# Substitutions in a minibinder against a YdhG-like protein

The target was a YdhG-like domain-containing protein from Erysipelotrichales.

Target sequence: MWQCPKCKRVFKRKNQSHYCGEKPTTIDEYIARQEKEIQPLLIELKDIINKAIPEAKATIAWGMPTWKNNDNIIHFAVNKNDISLYPGKEAVLFFHDHLSDYKVHNGVIKILFTQPLSEKLITKIAKWCYLQDINQE

Starting minibinder: GDVYVEFDREELLFLSRELIEIMFEEIDRGSSFEEDPELAAAWSELARAFGKPEPEPVMNRAVNRLMNALRRFRSQ

The predicted pose of the binder on its target:
Amino acid sequence: MWQCPKCKRVFKRKNQSHYCGEKPTTIDEYIARQEKEIQPLLIELKDIINKAIPEAKATIAWGMPTWKNNDNIIHFAVNKNDISLYPGKEAVLFFHDHLSDYKVHNGVIKILFTQPLSEKLITKIAKWCYLQDINQE
Amino acid sequence: GDVYVEFDREELLFLSRELIEIMFEEIDRGSSFEEDPELAAAWSELARAFGKPEPEPVMNRAVNRLMNALRRFRSQ
């Protein structure tokens, strides 16, 4: 057992990799822990997705803002210099021709902190993902 | 040779995100990693599993597979 000297949480291995501090349980808590300068961008992203798929549950799964209904529909994570958006590989393939402004690989869309969000595109992606979730057999 | 470590959920979260960032660095540098079929497959497996989070055993396999594939790729 090893206790992180910074956050005081206990882990199995010495110097075990982790995100320091208490885990957020809501998307708002997650955003509040990010650098102050990027919080407005993250709030905008959350609001776009909430508006697009209001029937989906907004929650935290695997430490990431997540929208869920039958399964996880879409989620995002904040990195050092960008946001990773995870709509799933099928969504990325379907919207491929509209993603030329973004770095995309294996179902991951990278959005730089300096890029404006496309409300129109993100809305279409989220709704498409939700439609797949409610139409699954 | 290949190493297997049983990571807990906290480690899997951290390592998955770090490995995804590493793979995008390889993409940025124009690396030939897609010509390495095991590395390409391991990357695809992790991205899929993390993109729609899978249970810990699946995540453990994906993380370990990519770590081992990266180690081999970088040692060549």

All structures and effects on binding were predicted computationally, and none was measured.

## Round 1: R9E, W43Y, E54M

Binder Arg9 rested on target Trp62, which Glu54 only grazed, while binder Trp43 lay against target His105 and Asn106. With R9E, W43Y and E54M, the binder was predicted to bind less readily. The new residues kept those contacts, and binder Glu10 left target Phe11, which hardly explained the decline. The starting design remained the current lead.

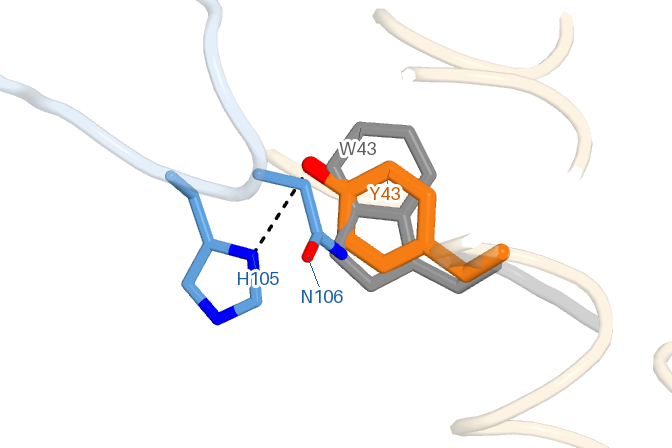
W43Y beside target His105 and Asn106, with the old side chain gray, the new one orange and target residues blue. Here and below, any dashes link polar atoms that lie close in one sampled model; only those that persist from model to model count as bonds in the text.

## Round 2: E10I

E10I changed a first-helix glutamate that formed salt bridges with target Arg9 and Lys23. What followed for predicted binding was severe impairment. Isoleucine only packed against target Arg9, and binder Glu11 lost its bridge to target Arg13. This basic patch probably favored an acidic partner.

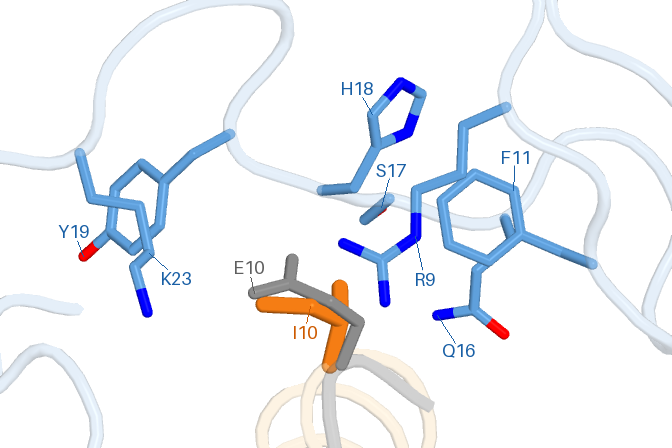
E10I near target Arg9, Phe11 and Lys23.

## Round 3: F24P

Binder Phe24, in the first helix, sat among target Lys103, His105, Val108 and Lys110. F24P was entered as a large predicted regression from the current lead. The variant could not be placed reliably on the target. Proline removed the aromatic ring and may also have distorted the helix.

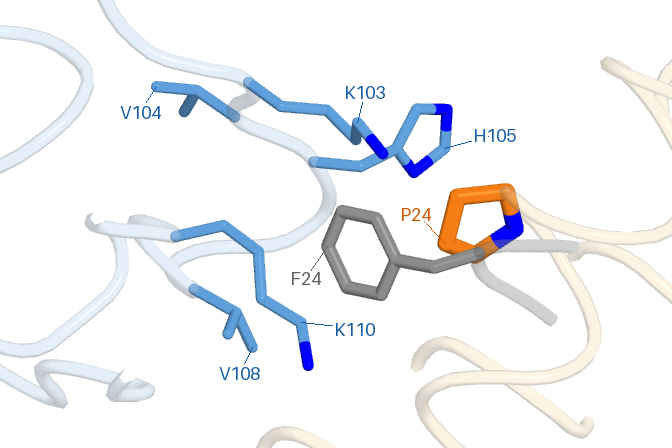
F24P, overlaid on the earlier design's pose, near target Lys103, His105, Val108 and Lys110.

## Round 4: L13E

Binder Leu13, in the first helix, touched target Tyr19 and Trp62. When L13E was modeled, the complex was stabilized. Glutamate stayed against target Trp62 and added a salt bridge to target Lys23, a plausible source of the gain. This variant became the current lead.

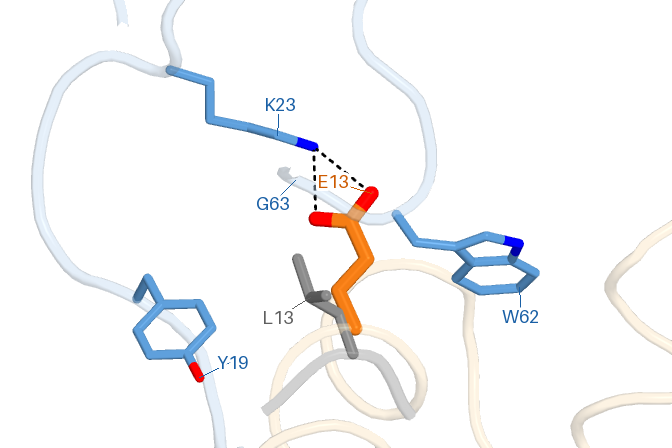
L13E near target Tyr19, Lys23 and Trp62.

## Round 5: R17M, I27D, S44E

Binder Arg17 lay against target Tyr19, Met64 and Ala77, binder Ile27 touched target His105, and binder Ser44 hydrogen-bonded to target Lys89 and Asn106. Carrying R17M, I27D and S44E, the binder was expected to bind far less readily. Met17 only brushed target Ala77, while Asp27 and Glu44 paired with target Lys103 and Lys89, respectively. The new salt bridges apparently could not offset the lost packing and hydrogen bonds.

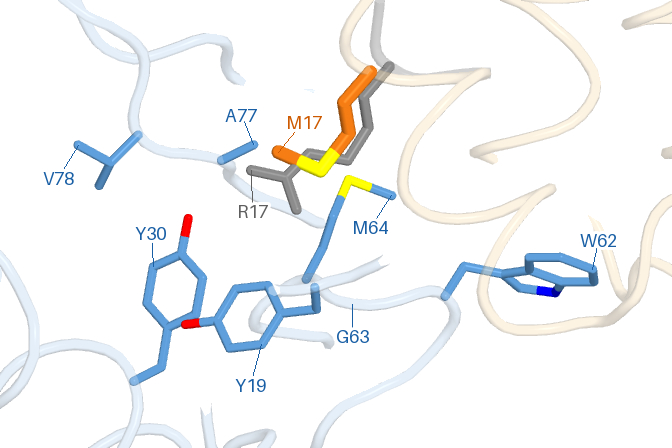
R17M near target Tyr19, Met64 and Ala77.

## Round 6: R17M

The binder was changed by R17M alone, replacing the arginine that spanned target Tyr19, Met64 and Ala77. Predicted binding was impaired. Methionine kept only Ala77, and binder Glu10 lost its bridge to target Lys23; either loss could have mattered. The milder decline suggested that I27D, S44E or both had added to the previous round's cost.

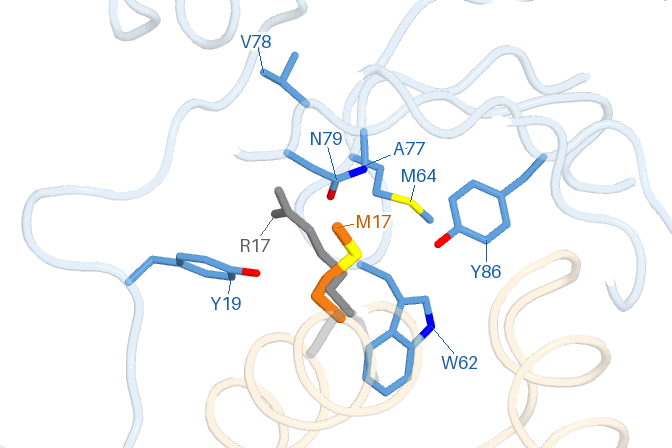
R17M near target Tyr19, Met64, Ala77 and Tyr86.

## Round 7: E18F, D28Y, F50E

Binder Glu18 grazed target Tyr19, and binder Asp28 paired with target Lys103. Phe50, in the binder's second helix, nestled among target Trp62, Met64, His75 and Tyr86. The entry for E18F, D28Y and F50E was a steep predicted regression. No dependable pose emerged. Placing a charge in Phe50's largely hydrophobic site was a likely cause, though it was not tested alone.

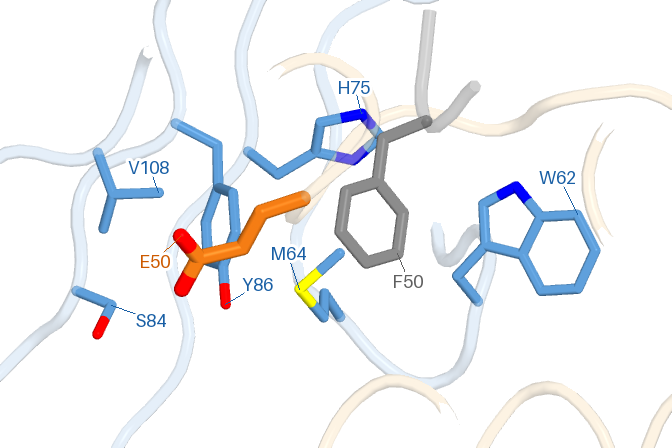
F50E, overlaid on the earlier design's pose, near target Trp62, Met64, His75 and Tyr86.

## Round 8: R9E, R17L, P53L

Binder Arg9 touched target Trp62, binder Arg17 met target Tyr19, Met64 and Ala77, and Pro53, in a binder loop, skimmed target Asn70 and Asp71. When R9E, R17L and P53L were modeled, the complex was stabilized. Glu9 kept target Trp62, and Leu17 made only glancing contacts. Leu53 settled against target Trp62, Asn72 and His75, which may have driven the gain. All three substitutions were carried forward.

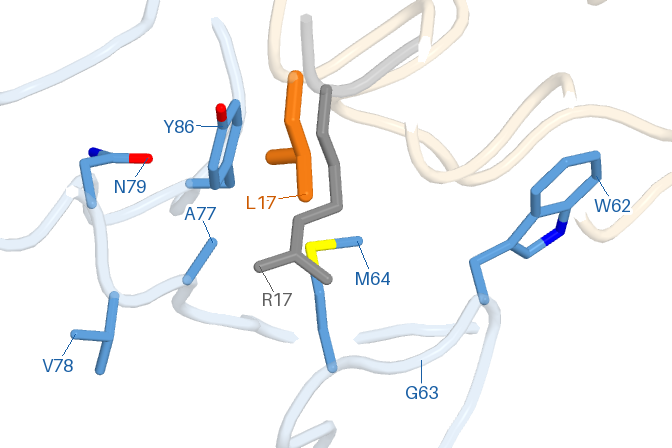
R17L near target Met64, Ala77 and Tyr86.

## Round 9: L53P

L53P reverted the loop leucine that touched target Trp62, Asn72 and His75. The binder was now predicted to bind less readily. Proline held no lasting target contact, supporting a contribution from leucine's packing in the previous round. Leu53 stayed.

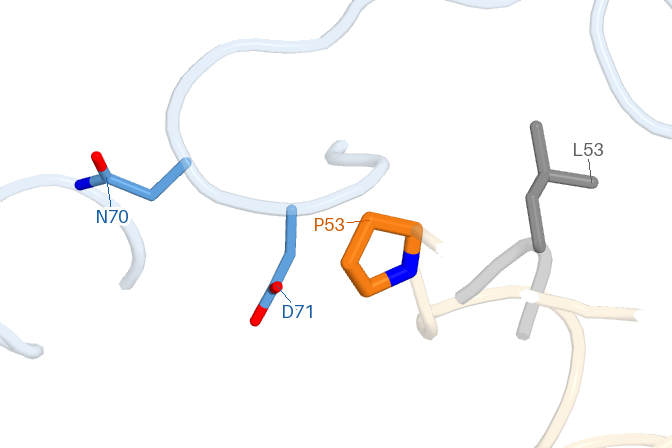
L53P near target Asn70 and Asp71, with the old binder overlaid on the new pose.

## Round 10: E13L, F33W, S44D

Binder Glu13 bridged to target Lys23 and touched target Trp62. Binder Phe33 grazed target His105, and binder Ser44 just reached target Lys89 and Asn106. After E13L, F33W and S44D, predicted binding was enhanced. Leu13 met target Tyr19 and Met64, Trp33 rested on target His105, and Asp44 paired with target Lys89. All three entered the current lead, with no way to apportion credit. Binder Glu9 bridged to target Lys23 in this design, perhaps making Glu13 dispensable.

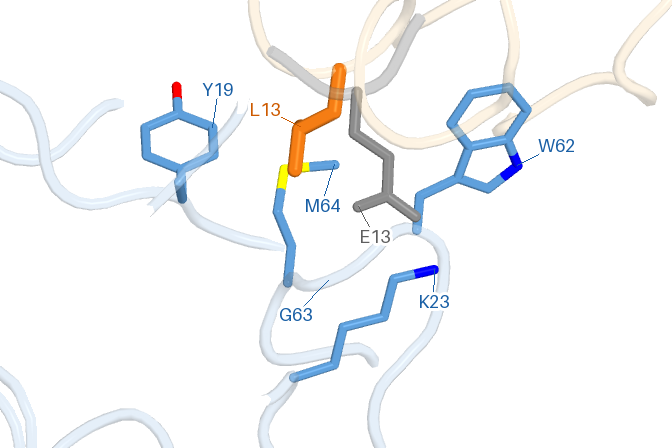
E13L near target Tyr19, Lys23, Trp62 and Met64.

## Round 11: A47Y

Binder Ala47, in the second helix, sat against target Asn106. A47Y was entered as a large predicted regression. Tyrosine touched target Lys89, Asn106 and Gly107 and hydrogen-bonded to the Lys89 backbone. These added contacts did not explain the loss, though the ring may have crowded a close fit.

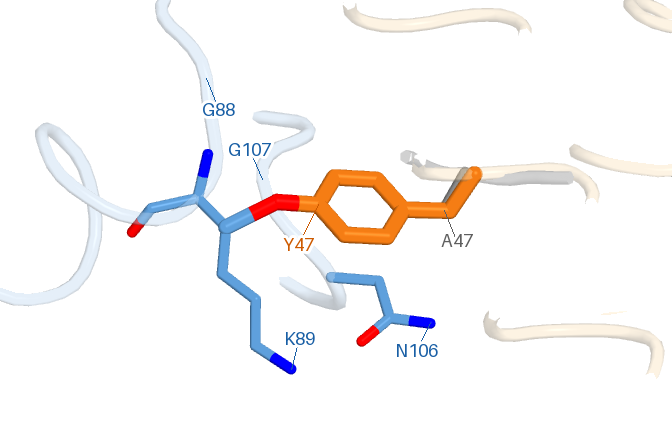
A47Y near target Lys89, Asn106 and Gly107.

## Round 12: W43Y

Binder Trp43, in the second helix, lay on target His105 and Asn106 and hydrogen-bonded to the histidine. When W43Y was modeled, the complex was destabilized. Tyrosine kept only Asn106. It had retained both partners in Round 1, which also declined, so the larger indole's fit may have mattered beyond the hydrogen bond.

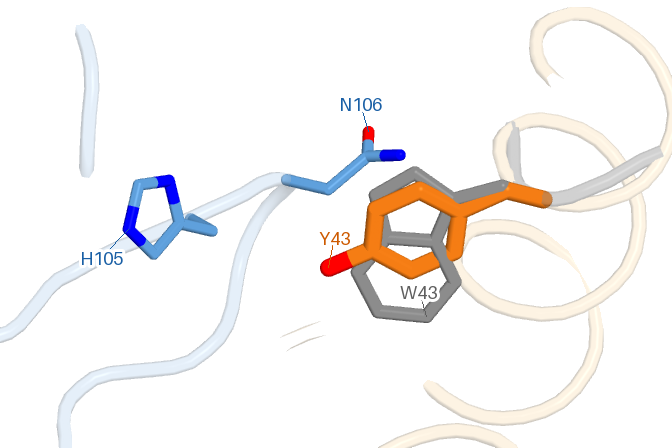
W43Y beside target His105 and Asn106.

## Round 13: F24S

Binder Phe24 covered target Lys103, Val104, His105, Val108 and Lys110. With F24S, the binder was predicted to bind far less readily. Serine hydrogen-bonded to target His105 but packed only against Lys110. Together with F24P, this suggested that the ring's broad nonpolar surface anchored the helix.

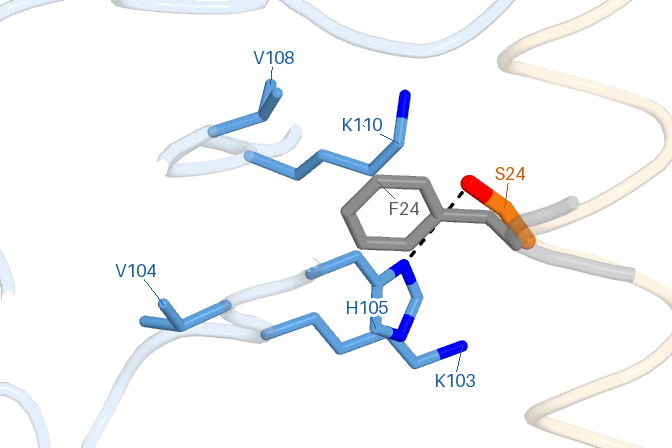
F24S near target Lys103, His105, Val108 and Lys110.

## Round 14: E11D, L13R, L17Y

Binder Glu11 paired with target Arg13, binder Leu13 touched target Tyr19 and Met64, and binder Leu17 met target Ala77. What followed E11D, L13R and L17Y was severe impairment of predicted binding. Asp11 kept the salt bridge, Arg13 traded target Tyr19 for Trp62, and Tyr17 shifted to target Asn79. The larger, more polar side chains may have fitted the leucine sites poorly, but no substitution was isolated.

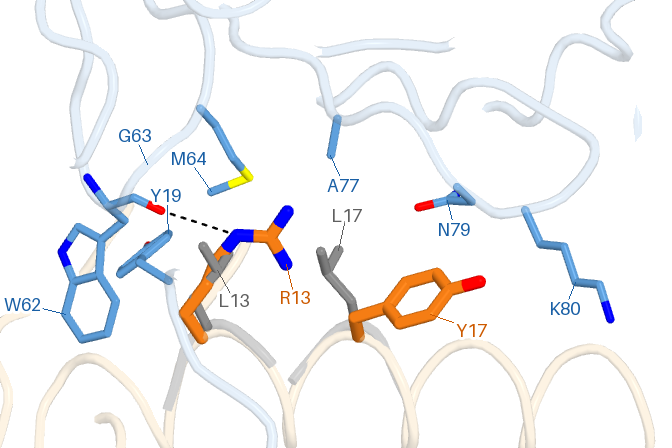
L13R and L17Y near target Tyr19, Trp62, Met64, Ala77 and Asn79.

## Round 15: V5E, W43Y, L53F

Binder Val5 brushed target Arg13, binder Trp43 engaged target His105 and Asn106, and binder Leu53 touched target Trp62, Asn72 and His75. The entry for V5E, W43Y and L53F was a large predicted regression. Glu5 met target Lys12, Tyr43 kept its partners, and Phe53 added target Ala61 and Met64. Binder Glu6 and Glu11 lost their bonds to target Arg13, as did binder Asp8 to target Gln16, possibly compounding a cost from W43Y.

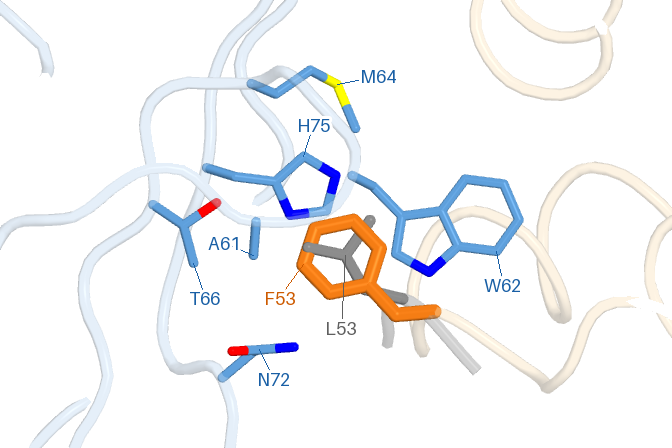
L53F near target Ala61, Trp62, Met64, Asn72 and His75.

## Round 16: E6A, L53N, E54Q

Binder Glu6 made a backbone hydrogen bond to target Arg13. Binder Leu53 rested on target Trp62, Asn72 and His75, and its neighbor Glu54 grazed that tryptophan. When E6A, L53N and E54Q were modeled, the complex was destabilized. Ala6 kept the bond, Gln54 gained a backbone bond to target Trp62, and Asn53 hydrogen-bonded to target Asn72 but left His75. Reduced nonpolar packing was one possible cause.

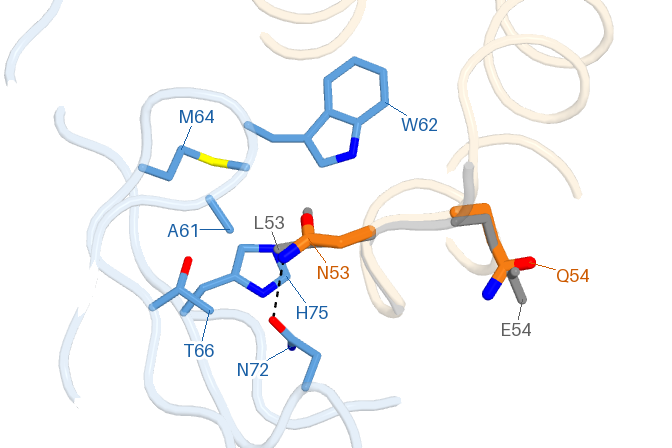
L53N and E54Q near target Trp62, Asn72 and His75.

## Round 17: L12F, F24R, A47V

Binder Leu12 touched target Trp62, binder Phe24 covered the patch around target His105, and binder Ala47 met target Asn106. Bearing L12F, F24R and A47V, the binder was expected to bind far less readily. Its placement was too uncertain to assign contacts. Earlier rounds made the loss of Phe24 the main suspect, without clearing the other substitutions.

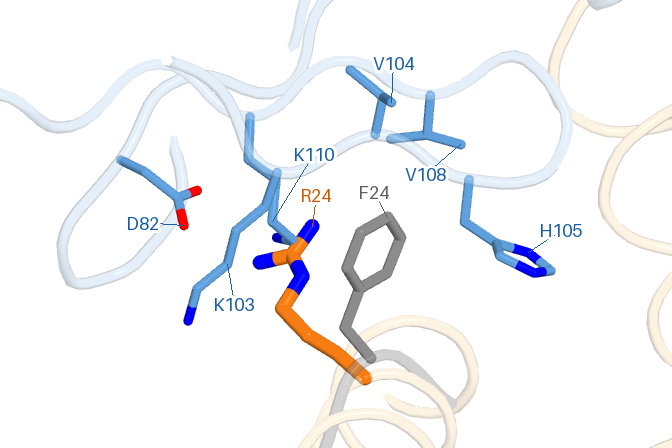
F24R, overlaid on the earlier design's pose, near target Lys103, His105 and Lys110.

## Round 18: E10H

E10H changed the glutamate that paired with target Arg9, touched target His18 and hydrogen-bonded to the target Tyr19 backbone. Predicted binding was impaired. Histidine hydrogen-bonded to target Arg9 and touched target Tyr19 and Lys23, but made no salt bridge. As with E10I, binder Glu11 lost its bridge to target Arg13, suggesting that Glu10's charge helped organize this region.

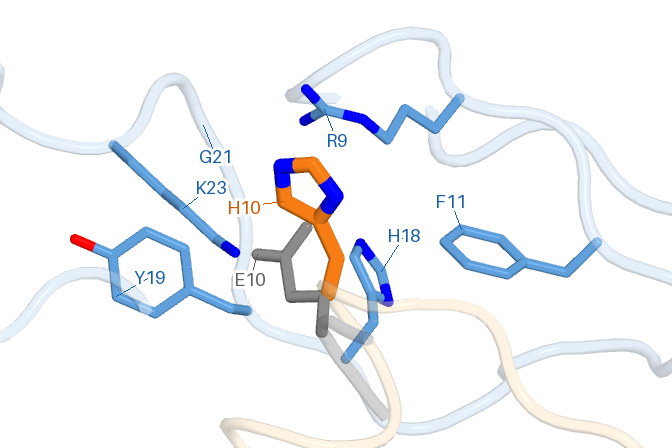
E10H near target Arg9, His18, Tyr19 and Lys23.

## Round 19: E9F, L13W, F14R

Binder Glu9 paired with target Lys23, binder Leu13 touched target Tyr19 and Met64, and binder Phe14 lay on target Ser17 and Tyr19. E9F, L13W and F14R were entered as a steep predicted regression. Phe9 touched only target Trp62, Trp13 exchanged target Met64 for Trp62 and Gly63, and Arg14 moved from target Tyr19 to His18. Lost charge pairing and rearranged packing may both have contributed.

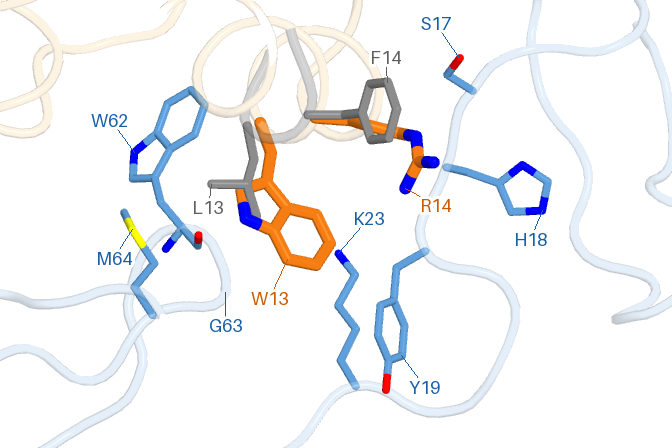
L13W and F14R near target Ser17, His18, Tyr19 and Trp62.

## Final design: R9E, R17L, F33W, S44D, P53L

The Round 10 design was the best overall, with predicted binding far better than the start's. Position 13 had returned to leucine.

Final sequence: GDVYVEFDEEELLFLSLELIEIMFEEIDRGSSWEEDPELAAAWDELARAFGKLEPEPVMNRAVNRLMNALRRFRSQ

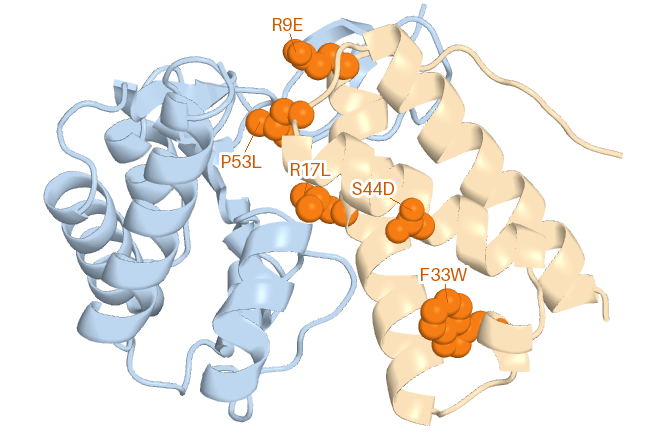
The final complex, with the target pale blue, the binder pale orange and side chains differing from the start as orange spheres.

## What the predictions favored

The predictions favored aromatic packing around target His105, above all from binder Phe24 and also from Trp43, with a small alanine at position 47 against target Asn106. They favored leucine at 53 against target Trp62, Asn72 and His75. Binder Leu13, Phe14 and Phe50 covered the surface formed by target Tyr19, Met64 and Tyr86, although support for them came from combined substitutions, and glutamate was preferred at 13 in the starting background.

Acidic binder residues faced the target's basic ones. Glu10 opposite target Arg9 had direct support, while binder Glu9, Glu11, Glu21, Asp28 and Asp44 paired with target Lys23, Arg13, Lys110, Lys103 and Lys89, respectively.

The predictions argued against removing the ring at 24 or the charge at 10, and against tyrosine at 43 or 47, proline at 53 and, less certainly, a charge at 50. Extra contacts alone were no dependable sign of better predicted binding.